# Editing a nanobody against holo-[acyl-carrier-protein] synthase

The target is holo-[acyl-carrier-protein] synthase from *Clostridium botulinum*.

Target sequence: MIKGIGTDIVEIERIKKAIESNPNFINRFFTEKEIEYFKLRKFNANTISGNFAAKEAVSKALGSGFRGFGLMDIEVLRDELGKPIVNLSDKLYKMFNLDNYNIFISISHSNTDAIAYAIIEVI

Starting nanobody, numbered sequentially along the chain: EVQLVESGGGVVQPGGSLRLSCAASGFDFDTYLMSWVRQAPGKGPEWVSSIMEELDLILYADSVKGRFTISRDNSKNTLYLQMNSLRPEDTALYYCARDLGEGDTNPEDYSSQGTLVTVSS

Modelled complex:
Amino acid sequence: MIKGIGTDIVEIERIKKAIESNPNFINRFFTEKEIEYFKLRKFNANTISGNFAAKEAVSKALGSGFRGFGLMDIEVLRDELGKPIVNLSDKLYKMFNLDNYNIFISISHSNTDAIAYAIIEVI
Amino acid sequence: EVQLVESGGGVVQPGGSLRLSCAASGFDFDTYLMSWVRQAPGKGPEWVSSIMEELDLILYADSVKGRFTISRDNSKNTLYLQMNSLRPEDTALYYCARDLGEGDTNPEDYSSQGTLVTVSS
């Protein structure tokens, strides 16, 4: 049973501007593991924008947006096949009673935009 | 030259409301992550809320969520903090800041004065 669905679209240029104007942007909103992945991708703006959109999509699928938790509570990584996977903080599991749920994400981009889609499913 | 000037502090009873303002100049206000930070007597700085218009981001500390509202008026280069349901533990000197990571303690990123909020019965 699907519990929630969220989607988000972000202009890649807006992410570039945020990084340029806010030197702490990456360290404030992304986990160490996400930053390690960004380093492997040479901090490609498409990759960063995709992860940002995915965090937003998950927050919408939870039904709240970022209220009482932040972007670091949602970690977006890749498995060995390059498929996006999401890890949530213990805080979010308690806040939304997620012990019996699966969360799936998909990320796509064009030259100008990144889009992410999130589904929360009851196990 | 970056300038940040706070106003709107004062003395209020518990349960009361205040609206703080921060007039900003000398930088591209629209693109920066802007924050409210407070410092209670004898304590270190505590982050309260942040806003970044470019990405439609608004964030609140757990201690103030549901009671405080951050906003900005880009035409006036002004940042606001609407504080409702004030409690004695909200008593502090409030600063606006550009949130530059290392700059949480950088004097250039904070106003030199802040605005004092006192909540007492």
């Amino acid at each position: 049973m699907i519990k929630g669905i969220g989607t988000d679209i972000v202009e890649i240029e807006r992410i570039k501007k945020a990084i340029e104007s806010n030197p702490n942007f990456i360290n404030r909103f992304f986990t160490e593991k996400e930053i390690e992945y960004f380093k492997l991708r040479k901090f490609n703006a498409n990759t960063i924008s995709g992860n940002f959109a995915a965090k937003e999509a998950v927050s919408k699928a939870l039904g709240s947006g970022f209220r009482g938790f932040g972007l670091m509570d949602i970690e977006v990584l890749r498995d060995e096949l390059g498929k996006p996977i999401v890890n949530l903080s213990d805080k979010l599991y308690k806040m939304f009673n997620l012990d019996n749920y699966n969360i799936f994400i998909s990320i796509s981009h064009s030259n100008t935009d990144a889009i992410a889609y999130a589904i929360i499913e009851v196990i | 030259e970056v300038q940040l000037v706070e106003s709107g502090g004062g003395v209020v009873q518990p349960g009361g409301s205040l609206r703080l303002s921060c007039a900003a100049s000398g930088f591209d206000f629209d693109t920066y992550l802007m924050s409210w930070v407070r410092q209670a007597p004898g304590k270190g700085p505590e982050w309260v809320s942040s806003i970044m218009e470019e990405l439609d981001l608004i964030l609140y500390a757990d201690s103030v969520k549901g009671r405080f509202t951050i906003s900005r008026d880009n035409s006036k280069n002004t940042l606001y903090l609407q504080m409702n349901s004030l409690r004695p533990e909200d008593t502090a000197l409030y600063y606006c800041a550009r949130d530059l990571g290392e700059g949480d303690t950088n004097p250039e990123d904070y106003s030199s004065q802040g605005t004092l909020v006192t909540v007492s019965s």

All structures and binding effects described here are predicted by computation rather than measured.

## Design 1: L55Y

Relative to the starting nanobody, L55Y is predicted to disfavor complex formation with the target. The edit replaces a leucine in the binder's second complementarity-determining region (CDR2) with a larger, aromatic side chain that ends in a hydroxyl. Neither version can be placed reliably on the target, so no particular contact accounts for the loss. The starting nanobody remains the template, the best design so far and the one on which each edit is made.

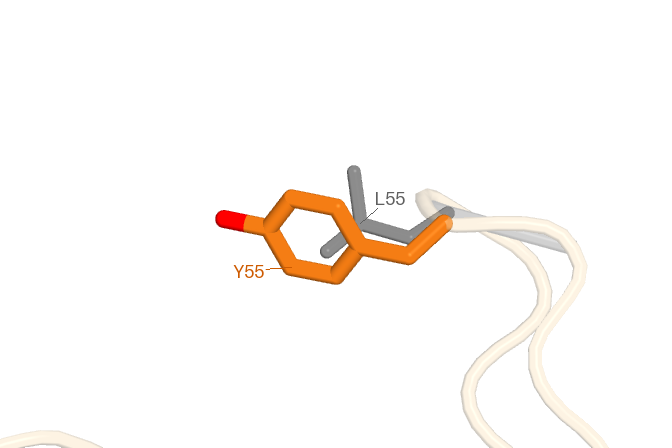
L55Y, with the old binder laid onto the new pose, the old side chain gray and the new one orange; target residues are blue in close-ups, but none is near enough to draw here. In every panel, a dashed line is a polar contact in that particular model; the text goes by what most predictions agree on, which may be fewer bonds.

## Design 2: L55F

For L55F, predicted binding is down. Phenylalanine offers the ring of tyrosine without the hydroxyl, so the hydroxyl alone is unlikely to be the trouble at this position. The binder's placement is still uncertain, and the template keeps L55.

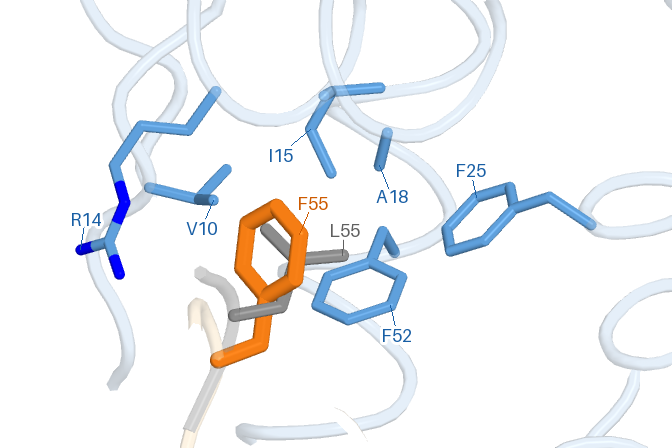
L55F, shown with target residues V10, R14, I15, A18, F25 and F52.

## Design 3: L55W

The L55W variant is expected to bind the target less tightly than the template and is set aside. Again there is no dependable structure to inspect. All three aromatic replacements fall short, however, which suggests that this position suits a compact aliphatic side chain better than a broad, rigid ring.

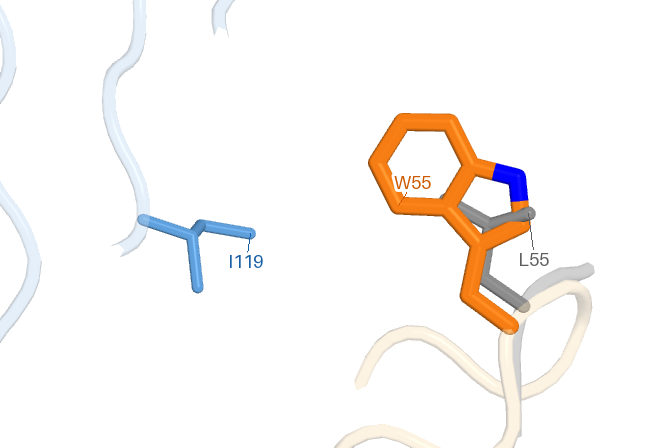
L55W near target I119, with the old binder laid onto the new pose.

## Design 4: L33T

L33T, within the binder's CDR1, disfavors binding to the target in the prediction. Threonine is shorter and more polar than leucine and has less hydrophobic surface to bury. That may be the cost, although the complex is too poorly defined to show it. L33 stays.

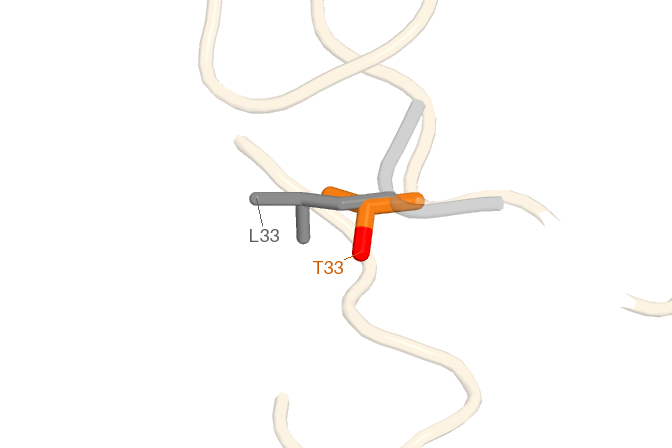
L33T, with the old binder laid onto the new pose and no target residue close enough to draw.

## Design 5: S50K

The model suggests that S50K leaves affinity for the target lower than before. Binder position 50 lies on the strand leading into CDR2, where the edit exchanges a small, neutral side chain for a long, positively charged one. Neither version settles into a trustworthy arrangement with the target, and the edit is dropped.

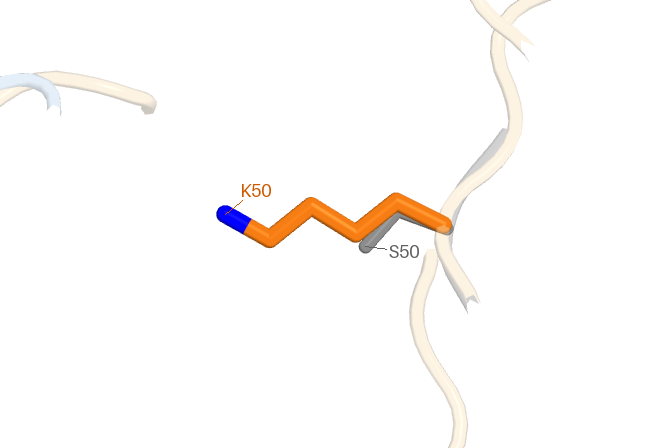
S50K, with the old binder overlaid on the new pose and no target residue within drawing distance.

## Design 6: S50R

Compared with the template, S50R is predicted to disfavor formation of the complex. Arginine spreads its charge over a flat guanidinium group, but it shares lysine's long reach. With no reliable contacts to consult, the two results suggest only that added bulk, positive charge or both are unwelcome here. The template keeps S50.

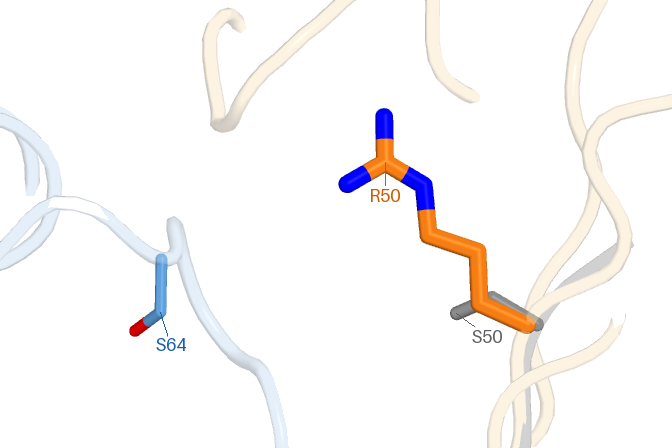
S50R near target S64, with the old binder laid onto the new pose.

## Design 7: L33Q

With L33Q, computed binding goes down. Glutamine reaches farther than threonine but ends in a polar amide. The binding geometry remains unresolved, yet losses with both a short and a long polar residue hint that leucine's hydrophobic character matters at this CDR1 position. L33 is retained.

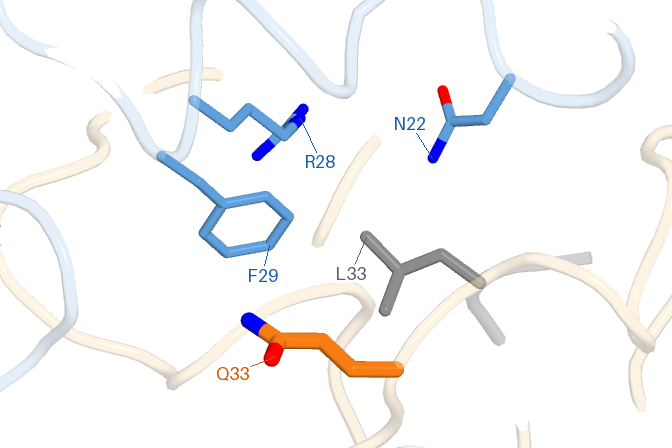
L33Q, shown with target residues N22, R28 and F29.

## Design 8: L57Y

The L57Y variant is predicted to hold the target less tightly than the template does. Like L55Y, the edit trades a CDR2 leucine for a bulkier, partly polar ring. A poorer fit is plausible, but neither structure is certain enough to locate one. The template is unchanged.

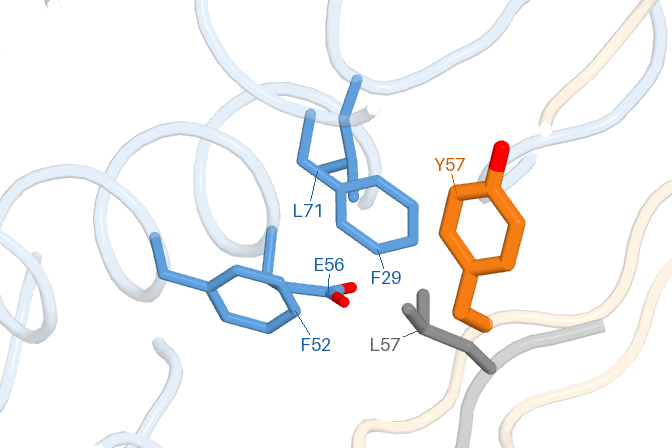
L57Y, shown with target residues F29, F52, E56 and L71.

## Design 9: M52T

According to the model, M52T lowers affinity for the target. A long, flexible, nonpolar side chain in CDR2 gives way to a short, branched, polar one. The loss of reach may matter, though the binder has no well-defined position on the target before or after the edit. M52 stays.

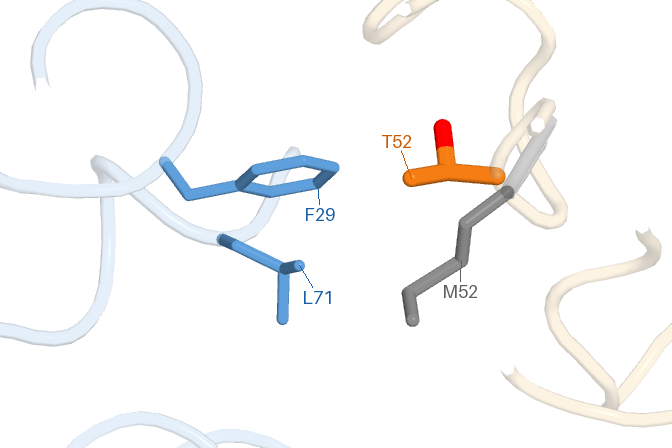
M52T near target F29 and L71, with the old binder laid onto the new pose.

## Design 10: E102P

Relative to the template, E102P is predicted to favor complex formation with the target. The binder, whose placement is uncertain with glutamate at this CDR3 position, now adopts a well-defined arrangement in which P102 just grazes target R28.

So light a contact hardly explains the gain. Proline restricts the backbone and may hold CDR3 in a shape that suits the target. The edit also removes a negative charge from an acidic loop, and the two effects cannot be separated here. The E102P design becomes the template.

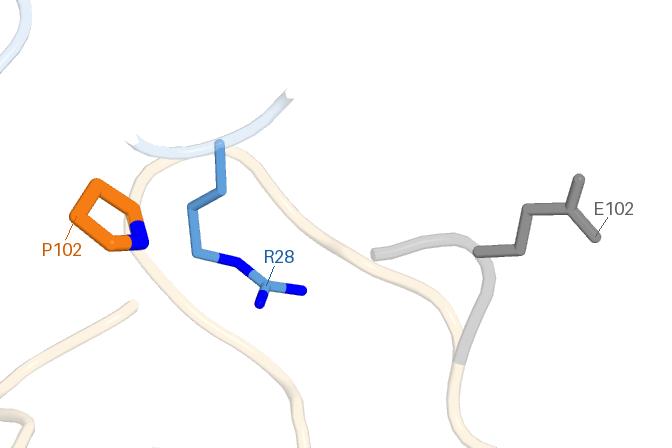
E102P near target R28, with the old binder laid onto the new pose.

## Design 11: M52F

For M52F, the prediction is that binding is down. In the template, binder M52 rests against target N22 and F25, whereas with phenylalanine the complex is no longer well defined. Both side chains are hydrophobic, so shape is the likelier cause: methionine can bend to follow a surface that a rigid ring may fit poorly. The edit is dropped.

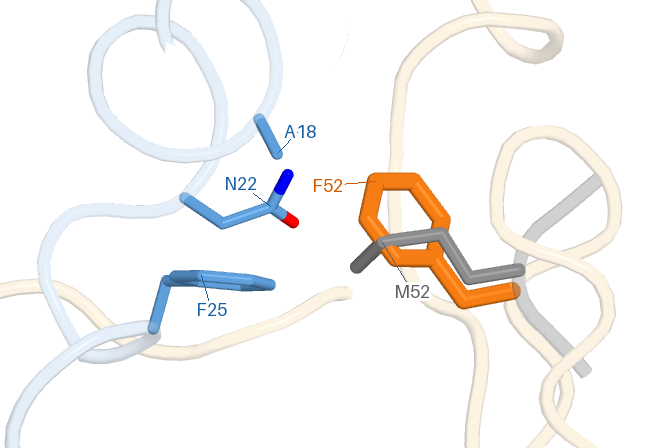
M52F, shown with target residues A18, N22 and F25.

## Design 12: L33Y

The L33Y variant is expected to bind far less tightly than the template. Binder L33 makes a backbone hydrogen bond with target N22 and nestles against target R28 and F29. With tyrosine, the binder loses its clear placement, perhaps because the ring is too large for that space.

Threonine and glutamine also fall short at this position in the starting nanobody. Together, the results point to a need for a nonpolar side chain of moderate size, and L33 stays.

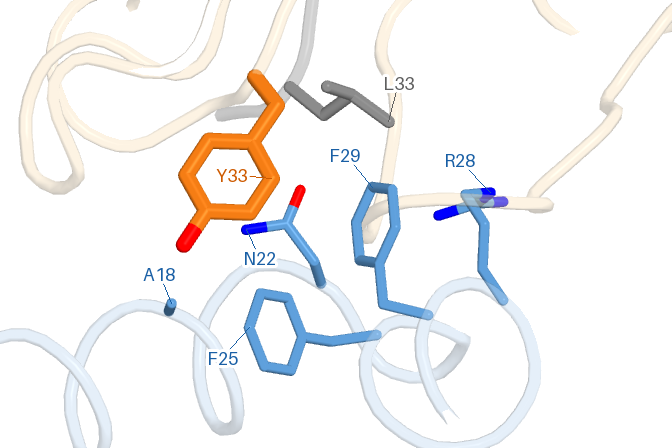
The L33Y variant laid onto the earlier design's pose, with target residues A18, N22, F25, R28 and F29.

## Design 13: L100D

The model suggests that L100D leaves affinity far lower than before. Binder L100, in CDR3, only brushes target R28, and the aspartate variant cannot be positioned with any certainty.

An acid near an arginine might look like a ready salt bridge, but proximity does not guarantee one, and the faint original contact does not explain so large a loss. One possibility is that another negative charge, next to binder D99 and close to D104, upsets the loop's conformation. The edit is not kept.

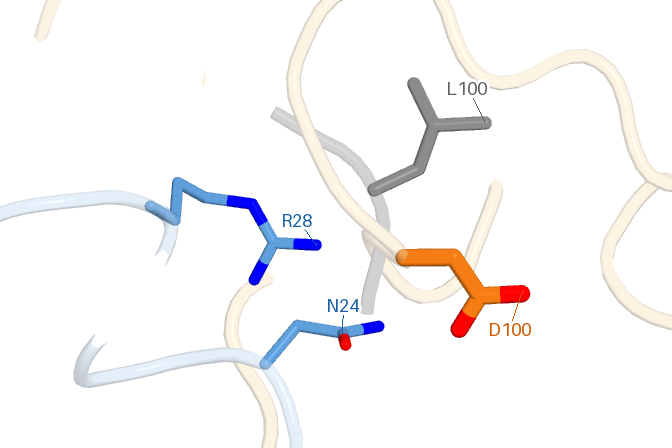
The L100D variant laid onto the earlier design's pose, with target residues N24 and R28.

## Design 14: D99Y

Against the template, D99Y is predicted to disfavor complex formation. Binder D99, near the start of CDR3, engages target R28 through both a salt bridge and a backbone hydrogen bond. Tyrosine is uncharged and much larger, and the variant has no dependable binding geometry. Loss of the charge pair is the simplest inference, though bulk may contribute. The template keeps D99.

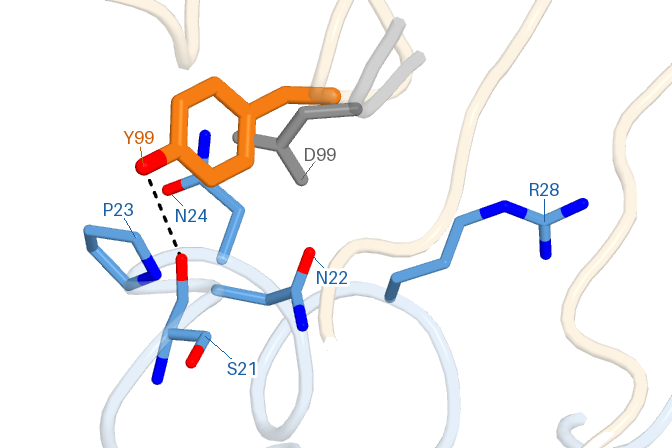
D99Y, shown with target residues S21, N22, P23, N24 and R28.

## Design 15: M52E

With M52E, predicted binding is sharply down. The packing of binder M52 against target N22 and F25 gives way to an uncertain complex. Glutamate has roughly methionine's length, but burying a carboxylate against a phenylalanine would mean stripping away its water for little return. Taken with the threonine and phenylalanine results, this suggests that the position needs reach, flexibility and nonpolar character together. M52 is retained.

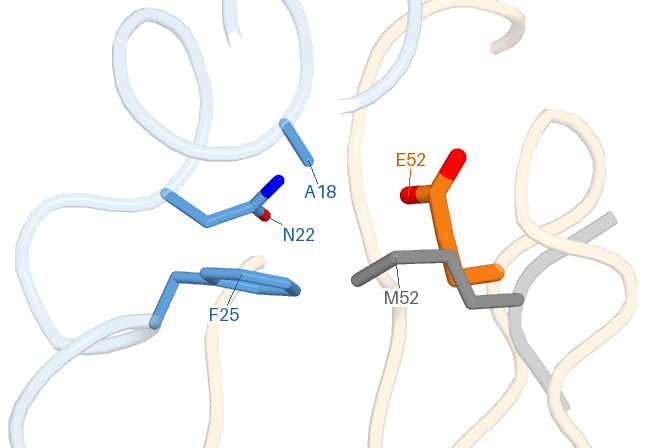
M52E, shown with target residues A18, N22 and F25.

## Design 16: L100V

The L100V variant is predicted to bind the target more tightly than the template. Valine, like leucine, makes only glancing contact with target R28, and elsewhere binder M52 loses its packing against target N22. The contacts therefore do not explain the gain.

The effect may lie within CDR3. Valine stays nonpolar, unlike aspartate, and its branching close to the backbone could steady the loop. The template now carries E102P and L100V.

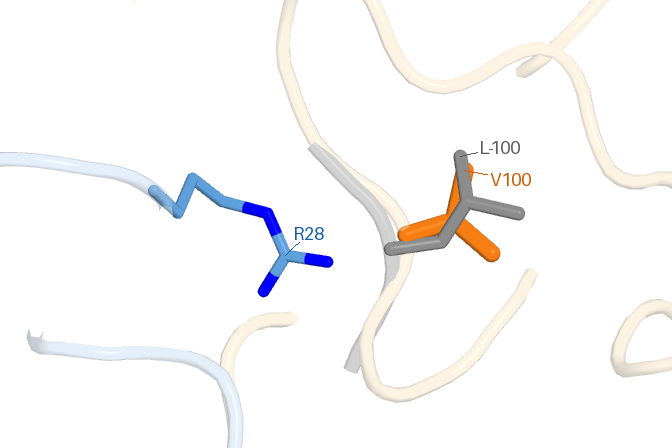
L100V, shown with target residue R28.

## Design 17: E54I

E54I, within the binder's CDR2, strongly favors binding to the target in the prediction. Binder E54 forms a salt bridge with target R14, lies against that residue and shares a backbone hydrogen bond with it. Isoleucine gives up the salt bridge, preserves the other interactions and extends the packing to target K17.

Arginine and lysine carry their charges at the ends of hydrocarbon stems, which can make a good seat for a nonpolar side chain. Covering those stems is probably worth more here than a salt bridge that must compete with water. E54I joins E102P and L100V in the template.

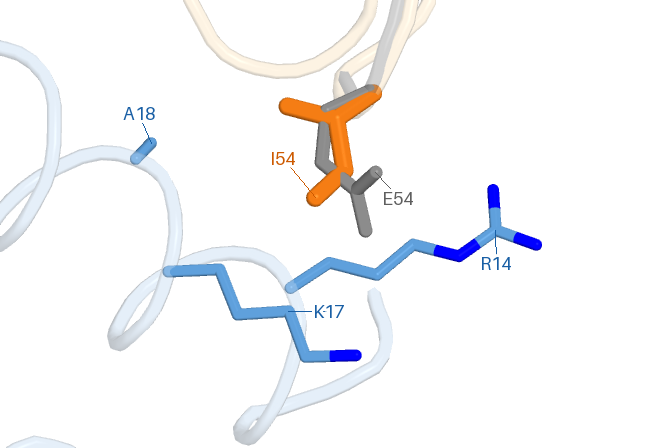
E54I, shown with target residues R14, K17 and A18.

## Design 18: G101I

The model suggests that G101I leaves affinity for the target much lower than before. Binder G101 scarcely reaches target R28, while isoleucine packs against it, so the added contact gives no account of the loss. Glycine can adopt backbone angles that isoleucine cannot, and CDR3 may need that freedom between V100 and P102. The template keeps G101.

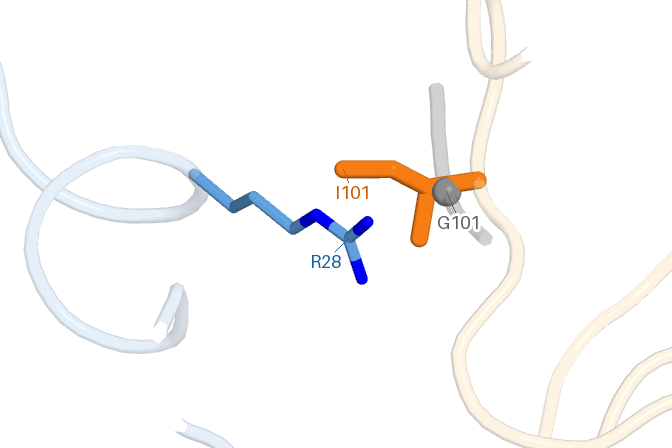
G101I, shown with target residue R28.

## The resulting nanobody

The best design overall is design 17, which combines E54I, L100V and E102P. It is predicted to bind far better than the starting nanobody, and its modelled interface is well defined.

Final sequence: EVQLVESGGGVVQPGGSLRLSCAASGFDFDTYLMSWVRQAPGKGPEWVSSIMEILDLILYADSVKGRFTISRDNSKNTLYLQMNSLRPEDTALYYCARDVGPGDTNPEDYSSQGTLVTVSS

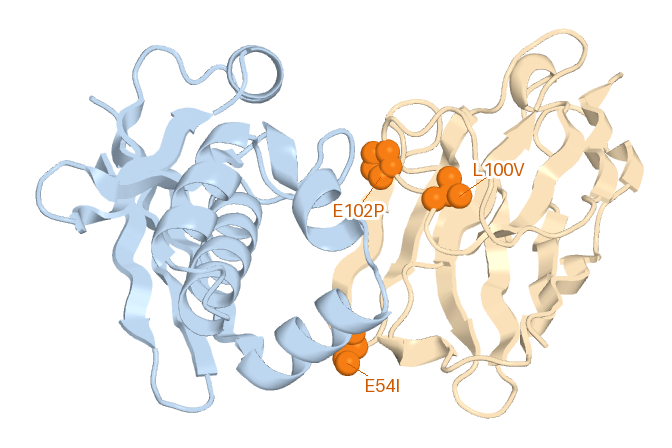
The whole final complex, with the target pale blue, the binder pale orange and the side chains changed by E54I, L100V and E102P as orange spheres.

## What this target wants from a binder

The predictions favor a largely aliphatic surface in and around CDR2, laid against the target's helices. Binder I54 covers target R14 and K17, while binder L55 sits among target R14, I15, A18, F25 and F52. Binder M52 meets target F25 and, in the final complex, N22 once more. Binder L57 and L59 share target F29 and F66, with L57 also reaching target L71. From CDR1, L33 adds packing against target R28 and F29.

Polar contacts complement this packing. Binder D99 and D104 form salt bridges with target R28, and D99 also hydrogen-bonds to target N24. Binder T31 hydrogen-bonds to target S21, and both T31 and L33 make backbone hydrogen bonds with target N22. Binder Y32 lies against target S21, binder Y60 and K65 against target R67, and binder D62 against target G68, although no edit tests these supporting positions.

The predictions thus favor leucine at binder positions 33, 55 and 57, methionine at 52, isoleucine at 54 and a small serine at 50. In CDR3 they favor an acid at 99 followed by valine, glycine and proline, which probably act through loop shape. They argue against aromatic replacements at 33, 52, 55, 57 and 99, polar or charged ones at 33, 52 and 100, long basic side chains at 50, and bulk at 101.